# Fitting a nanobody to a mixed surface on an Alistipes protein

How does a binder grip a surface that is part grease and part charge? Our site, on a DUF6291 domain-containing protein from Alistipes, sets methionine and leucine side chains near an exposed aspartate. Nonpolar groups gain from being covered, while a carboxylate gives up its water reluctantly unless it finds polar partners.

The target: MSTPKADAKERNGFTFFRSFRDAVEMTDRDDQLVLYKAIANYALDGVEPDVSALGALGRLCWTAIRPNIKSGIIRYRN

The starting nanobody: QVQLVESGGGLVQVGGSLRLSCVVSGSIFSIAAVGWYRQAPGKRREMVADIYGDYPPIYAGSVKGRFTISRDNAKKTSYLQMNNVKPEDTGVYYCRLSLKVAYWGQGTQVTVSS

Predicted starting complex, target first:
Amino acid sequence: MSTPKADAKERNGFTFFRSFRDAVEMTDRDDQLVLYKAIANYALDGVEPDVSALGALGRLCWTAIRPNIKSGIIRYRN
Amino acid sequence: QVQLVESGGGLVQVGGSLRLSCVVSGSIFSIAAVGWYRQAPGKRREMVADIYGDYPPIYAGSVKGRFTISRDNAKKTSYLQMNNVKPEDTGVYYCRLSLKVAYWGQGTQVTVSS
């Protein structure tokens, strides 16, 4: 059984733009929980959320904000 | 105030069809996400279909190709057309409206019999 690689740098923080919060706050409580966790986990660890847990508005919210989060990840890695 | 009233549930044979309706009182119908959720006994409530704006509807994988959500903004009514129903489709079906908060109907029972 092989061990996982341990050479990835942990990101300590990221910019959470006001636009992320404004978009997420359009959704209900259950979708907000998924979305806030998705923002943090994706920005810090590159982990994609399970979008099947989101309603239509929640999925649109994620689609709208994800590229901005990804851009931040790319800038951090460069 | 927002009220949601589901109708159209009942007994349906495997492979049959059923149409659920949800009449909404409230001005937010046309600007909210409109959806149908279901809950079988002892299970968590799950999304079946949901629609927002003019974007294509989304569906649970287990119902895709069999169920169709639609809405009529003038009548403030959401519809769920259930085709080729299976025993696993049995449950209480809830209409949902969502913008900042979720609003739920009281549910309508669908029972699929062989």

Numbering runs sequentially along each chain, with no antibody scheme. All structures here are modeled, so every effect on binding is a prediction rather than a measurement.

At the start, the binder's CDR2 lies against the target's Gly55, Ala56, Leu57, Arg59 and Leu60, while CDR3 meets the target's Met26 and Asp28. Each candidate makes substitutions in the best design so far and is compared with it.

## 1. Positions 54 and 99

We begin with p.Asp54Asn/p.Leu99Phe, which is predicted to boost binding. Binder position 54 makes no lasting contact as either residue. In CDR3, Leu99 only grazes the target's Met26 and Leu57, whereas Phe99 rests against Met26. Aromatic rings pair well with methionine, a plausible explanation, though removing the charge at 54 may also contribute. Both substitutions carry forward.

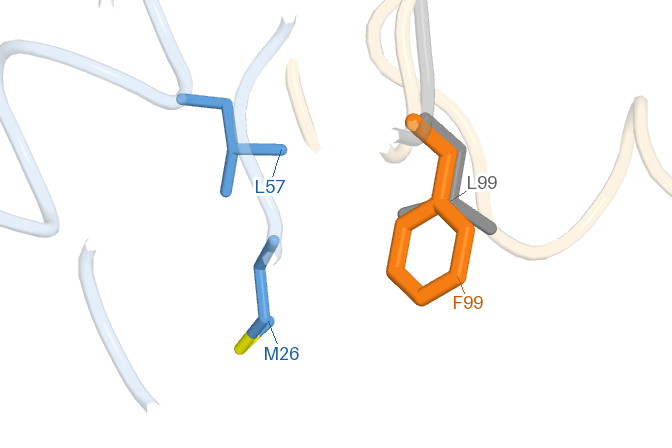
The p.Leu99Phe substitution near Met26 and Leu57, with the old side chain gray, the new one orange and target residues blue. Each close-up shows one of several predicted models, with close polar atoms joined by dashes; only those that persist from model to model count as bonds in the text.

## 2. Positions 55 and 98

With p.Tyr55Asp/p.Ser98Thr, predicted binding diminishes sharply. The binder's Tyr55 covers the target's Leu60, and Ser98 hydrogen-bonds to the target's Asp28. Aspartate is a poor partner for leucine, and threonine's methyl may crowd the hydrogen bond. No reliable bound arrangement emerges, so these remain inferences.

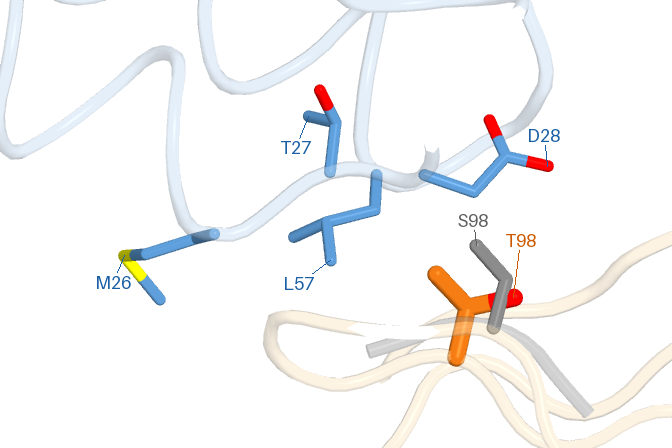
The p.Ser98Thr substitution beside target Met26, Thr27, Asp28 and Leu57.

## 3. Positions 98 and 102

The pair p.Ser98Asn/p.Ala102Arg is predicted to diminish binding greatly. Both original residues are small and touch the target's Asp28. Asparagine and arginine can each bond to a carboxylate, yet the model cannot place this candidate with confidence. Perhaps there is too little room.

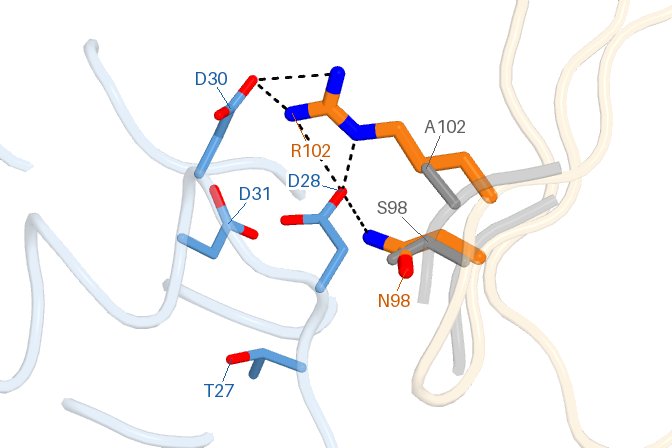
The p.Ser98Asn/p.Ala102Arg substitutions with target Thr27, Asp28, Asp30 and Asp31.

## 4. Positions 100 and 102

For p.Lys100Arg/p.Ala102Leu, the prediction is greatly diminished binding. In the best design so far, Lys100 leans on the target's Met26 and shares a backbone-to-backbone hydrogen bond with it. Arginine could in principle keep that bond, while leucine brings nonpolar bulk toward Asp28. Either might explain why no convincing complex forms.

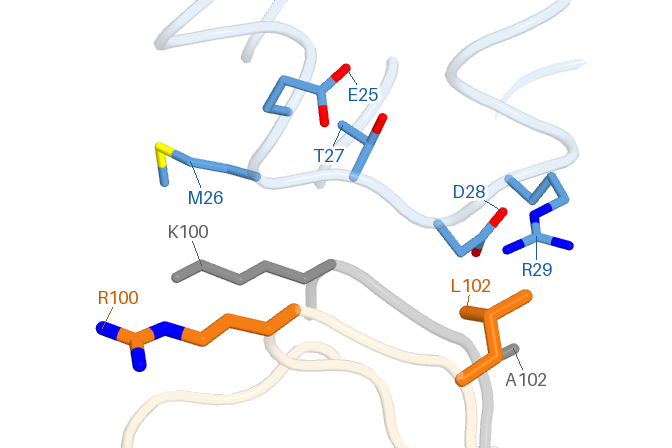
The p.Lys100Arg/p.Ala102Leu variant laid onto the earlier pose, near target Glu25 through Arg29.

## 5. Positions 52 and 102

Next, p.Tyr52Phe/p.Ala102Tyr is predicted to diminish binding severely, leaving the docking uncertain. The binder's Tyr52 lies across the target's Ala56, Leu57 and Leu60, and phenylalanine keeps its ring. Suspicion falls more on the large ring replacing Ala102 beside Asp28, although the lost hydroxyl could matter.

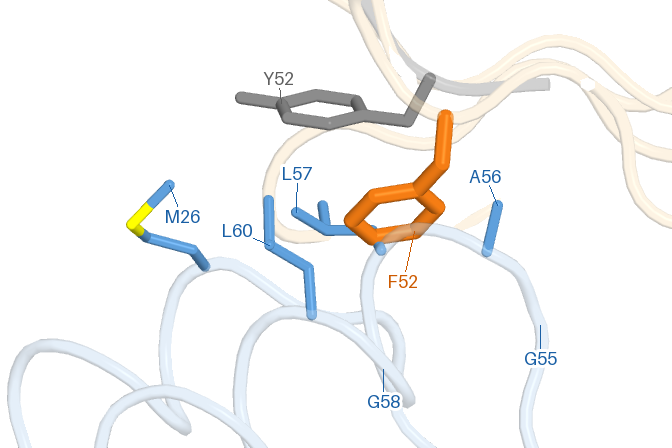
The p.Tyr52Phe substitution, overlaid on the earlier pose, near target Met26, Ala56, Leu57 and Leu60.

## 6. Positions 55 and 96

Predicted binding diminishes steeply with p.Tyr55Asn/p.Arg96Met. The binder's Arg96 forms a salt bridge with the target's Asp28, which neutral methionine cannot do. Asparagine also removes the ring over Leu60. The model finds no dependable fit, and the two effects cannot be separated.

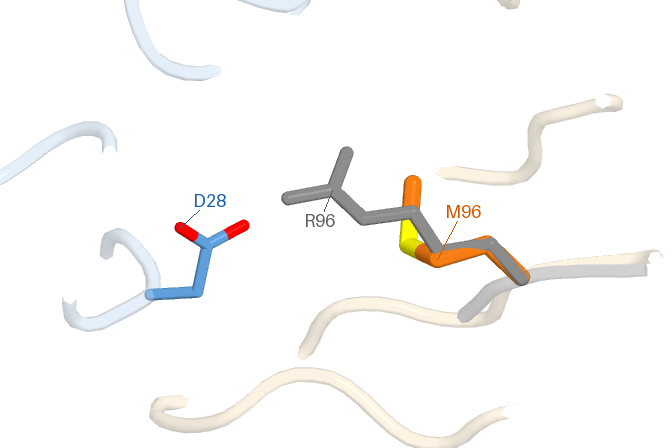
The p.Arg96Met substitution, overlaid on the earlier pose, with target Asp28.

## 7. Positions 55 and 58

The combination p.Tyr55Val/p.Ile58Ser is predicted to diminish binding drastically. The binder's Ile58 nestles against the target's Gly55, Ala56 and Arg59, and Tyr55 against Leu60. Shrinking both probably strips away much of CDR2's nonpolar contact, and no trustworthy placement remains.

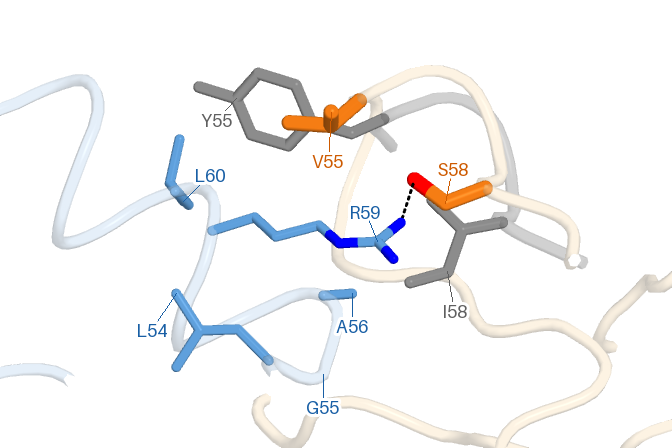
The p.Tyr55Val/p.Ile58Ser substitutions with target Leu54, Gly55, Ala56, Arg59 and Leu60.

## 8. Positions 51 and 55

Now p.Ile51Val/p.Tyr55Ser is predicted to boost binding. Binder position 51 only brushes the target's Ala56, before and after, and Ser55 scarcely reaches Leu60. The contacts do not explain the gain. They do show that the ring at 55 is dispensable here, so its loss alone may not explain the earlier setbacks. We keep both substitutions.

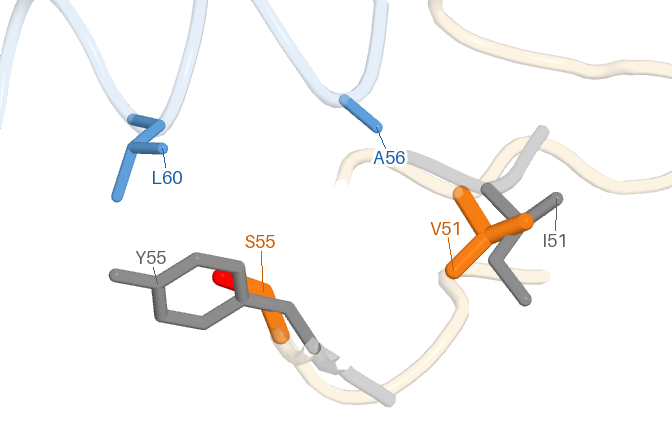
The p.Ile51Val/p.Tyr55Ser substitutions near target Ala56 and Leu60.

## 9. Positions 33 and 55

With p.Ala33Leu/p.Ser55Trp, binding is predicted to diminish substantially. Ala33, in CDR1, just skims the target's Leu57, as Ser55 does Leu60. Larger nonpolar groups might seem natural partners for leucines, but the complex becomes ill-defined, suggesting that at least one overfills its space.

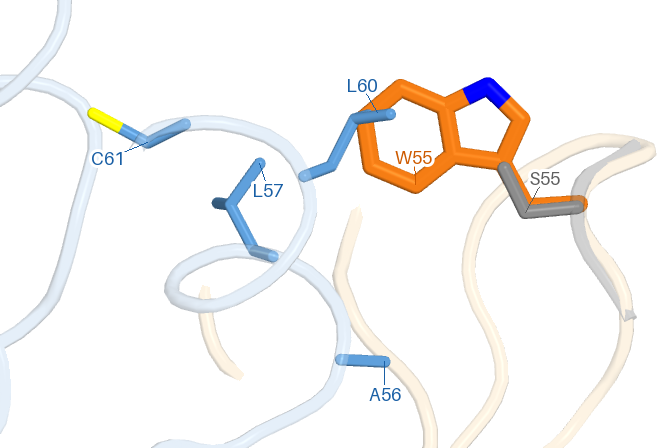
The p.Ser55Trp substitution, overlaid on the earlier pose, near target Ala56, Leu57, Leu60 and Cys61.

## 10. Positions 50 and 101

The pair p.Asp50Phe/p.Val101Gln brings a large predicted drop in binding, with no credible docking. The binder's Asp50 touches the target's Ala56 and hydrogen-bonds to its backbone, a bond phenylalanine's side chain cannot make. Val101 hardly meets Asp28, so position 50 is the likelier cause.

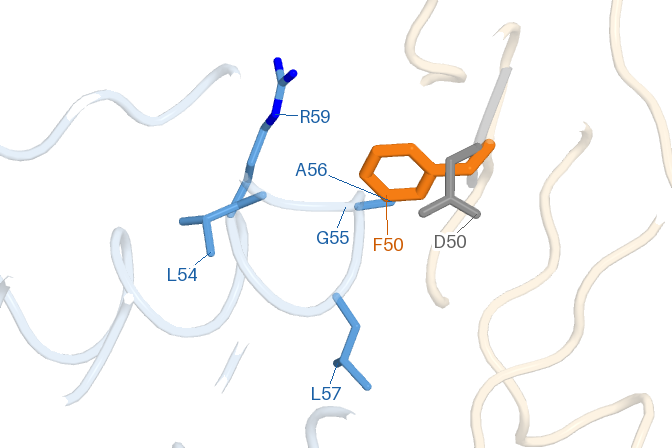
The p.Asp50Phe substitution, overlaid on the earlier pose, near target Leu54, Gly55, Ala56, Leu57 and Arg59.

## 11. Positions 96 and 100

Binding is predicted to diminish greatly with p.Arg96His/p.Lys100Arg. Histidine is shorter than arginine and mostly neutral, so it probably cannot sustain the salt bridge to the target's Asp28. Arginine again displaces the lysine beside Met26, and the binder's placement is unresolved.

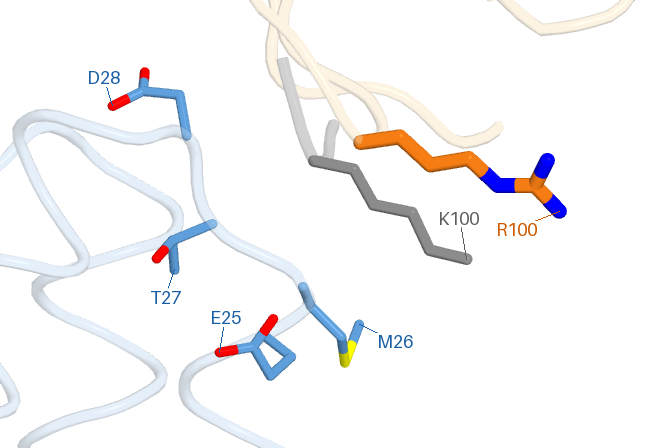
The p.Lys100Arg substitution, overlaid on the earlier pose, near target Glu25 through Asp28.

## 12. Positions 52 and 100

For p.Tyr52Thr/p.Lys100Arg, the model predicts sharply diminished binding and settles on no firm arrangement. Threonine is probably too short to span the target's Ala56, Leu57 and Leu60 as Tyr52 does. Arg100 has now accompanied three large losses, though never alone.

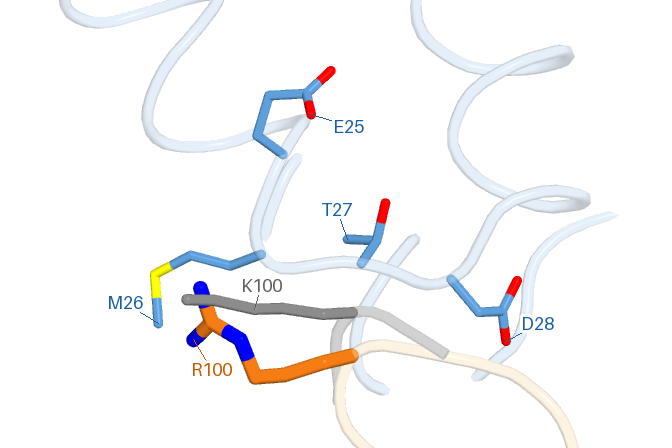
The p.Lys100Arg substitution beside target Glu25, Met26, Thr27 and Asp28.

## 13. Positions 58 and 100

The substitutions p.Ile58Gln/p.Lys100Tyr are predicted to diminish binding heavily. Glutamine brings a polar amide to the spot where isoleucine meets the target's Gly55, Ala56 and Arg59. Tyrosine replaces a flexible cation with a rigid ring near Met26. Without a believable complex, either could be responsible.

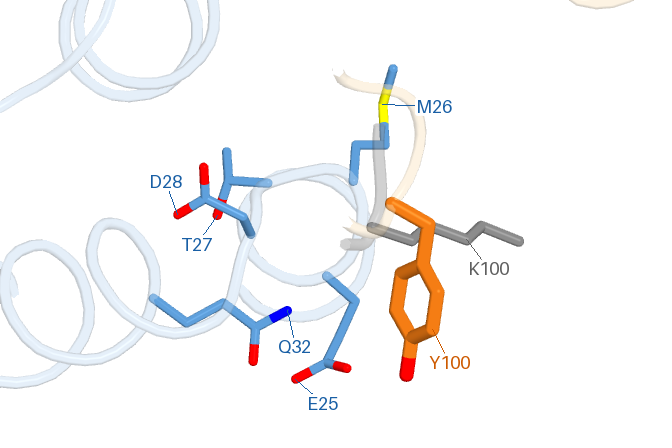
The p.Lys100Tyr substitution, overlaid on the earlier pose, near target Glu25 through Asp28 and Gln32.

## 14. Positions 55 and 96

Here p.Ser55Tyr/p.Arg96Lys is predicted to boost binding. The restored Tyr55 covers the target's Leu60 again, and Lys96 keeps the salt bridge to Asp28. Elsewhere in the binder, Ser98 settles closer against Asp28, while Tyr52 loses its hold on Ala56. Lysine's compact charged tip may let CDR3 seat more snugly, but the ring could equally deserve credit. Both carry forward.

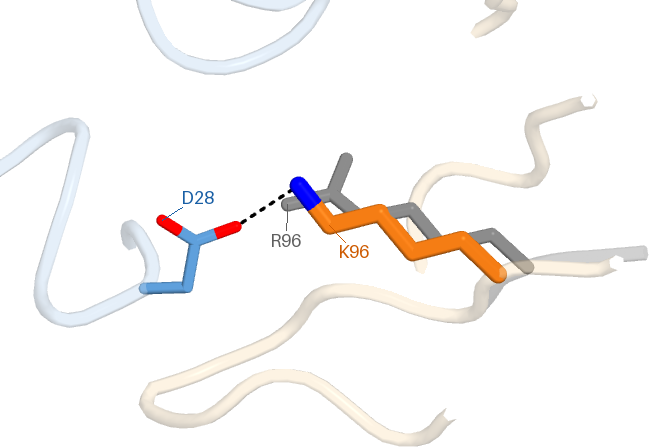
The p.Arg96Lys substitution with target Asp28.

## 15. Positions 98 and 102

With p.Ser98Ala/p.Ala102His, a steep decline in binding is predicted. Alanine lacks the hydroxyl that bonds to the target's Asp28, and histidine adds bulk beside that same residue. The uncertain docking that results fits the idea of a tight, polar pocket around the aspartate.

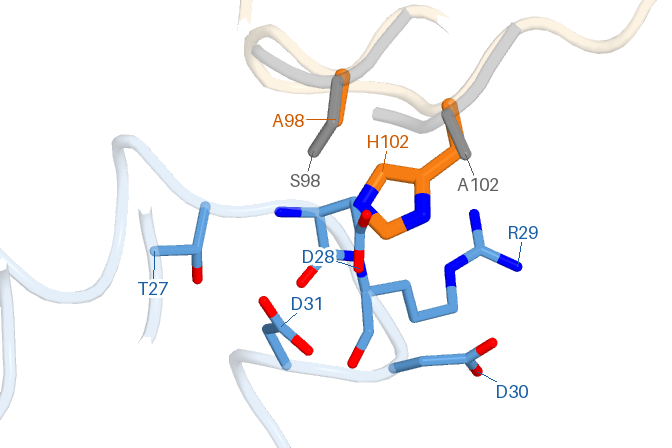
The p.Ser98Ala/p.Ala102His variant, overlaid on the earlier pose, near target Thr27 through Asp31.

## 16. Positions 50 and 52

The pair p.Asp50Phe/p.Tyr52Met is predicted to diminish binding greatly. It removes the side chain bonded to the target's Ala56 backbone and the ring lying on Leu57 and Leu60. Both replacements are nonpolar, yet no convincing fit appears, so greasiness alone seems insufficient.

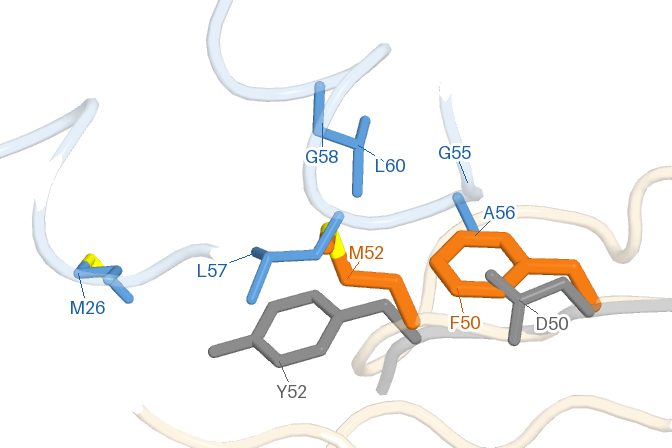
The p.Asp50Phe/p.Tyr52Met variant, overlaid on the earlier pose, near target Met26, Ala56, Leu57 and Leu60.

## What this target wants

The best design overall is candidate 14, carrying p.Ile51Val/p.Asp54Asn/p.Arg96Lys/p.Leu99Phe. Its predicted binding is far stronger than the starting nanobody's, with moderate confidence in the modeled interface.

Its sequence: QVQLVESGGGLVQVGGSLRLSCVVSGSIFSIAAVGWYRQAPGKRREMVADVYGNYPPIYAGSVKGRFTISRDNAKKTSYLQMNNVKPEDTGVYYCKLSFKVAYWGQGTQVTVSS

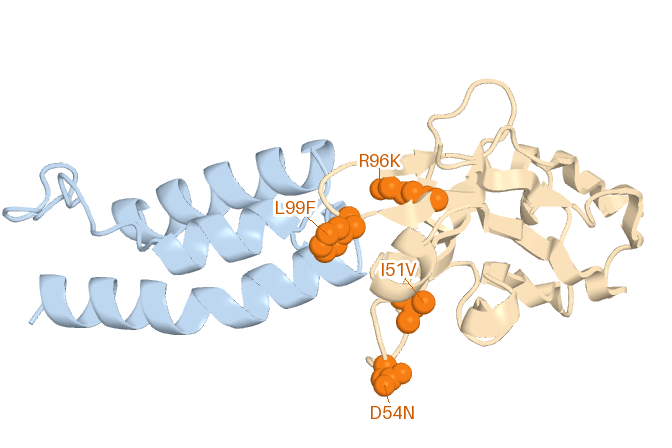
The whole final complex, with the target pale blue, the binder pale orange and side chains that differ from the start as orange spheres.

Around the target's Asp28, the predictions favor a flexible positive charge at binder position 96, a small hydroxyl at 98 and alanine at 102. At the target's Met26, they favor phenylalanine at 99 and lysine at 100, whose backbone supplies a hydrogen bond.

Along the target's Gly55 to Leu60 stretch, they favor Asp50 bonding to the backbone, Tyr52 over the leucines and nonpolar Ile58. Position 55 accommodates tyrosine or serine.

They disfavor losing the charge at 96, replacing Ser98 or Lys100, enlarging Ala102, putting a ring at 50, removing Tyr52 or making 58 polar. Because every substitution came with a partner, these preferences are inferred from pairs, and each position's share remains uncertain.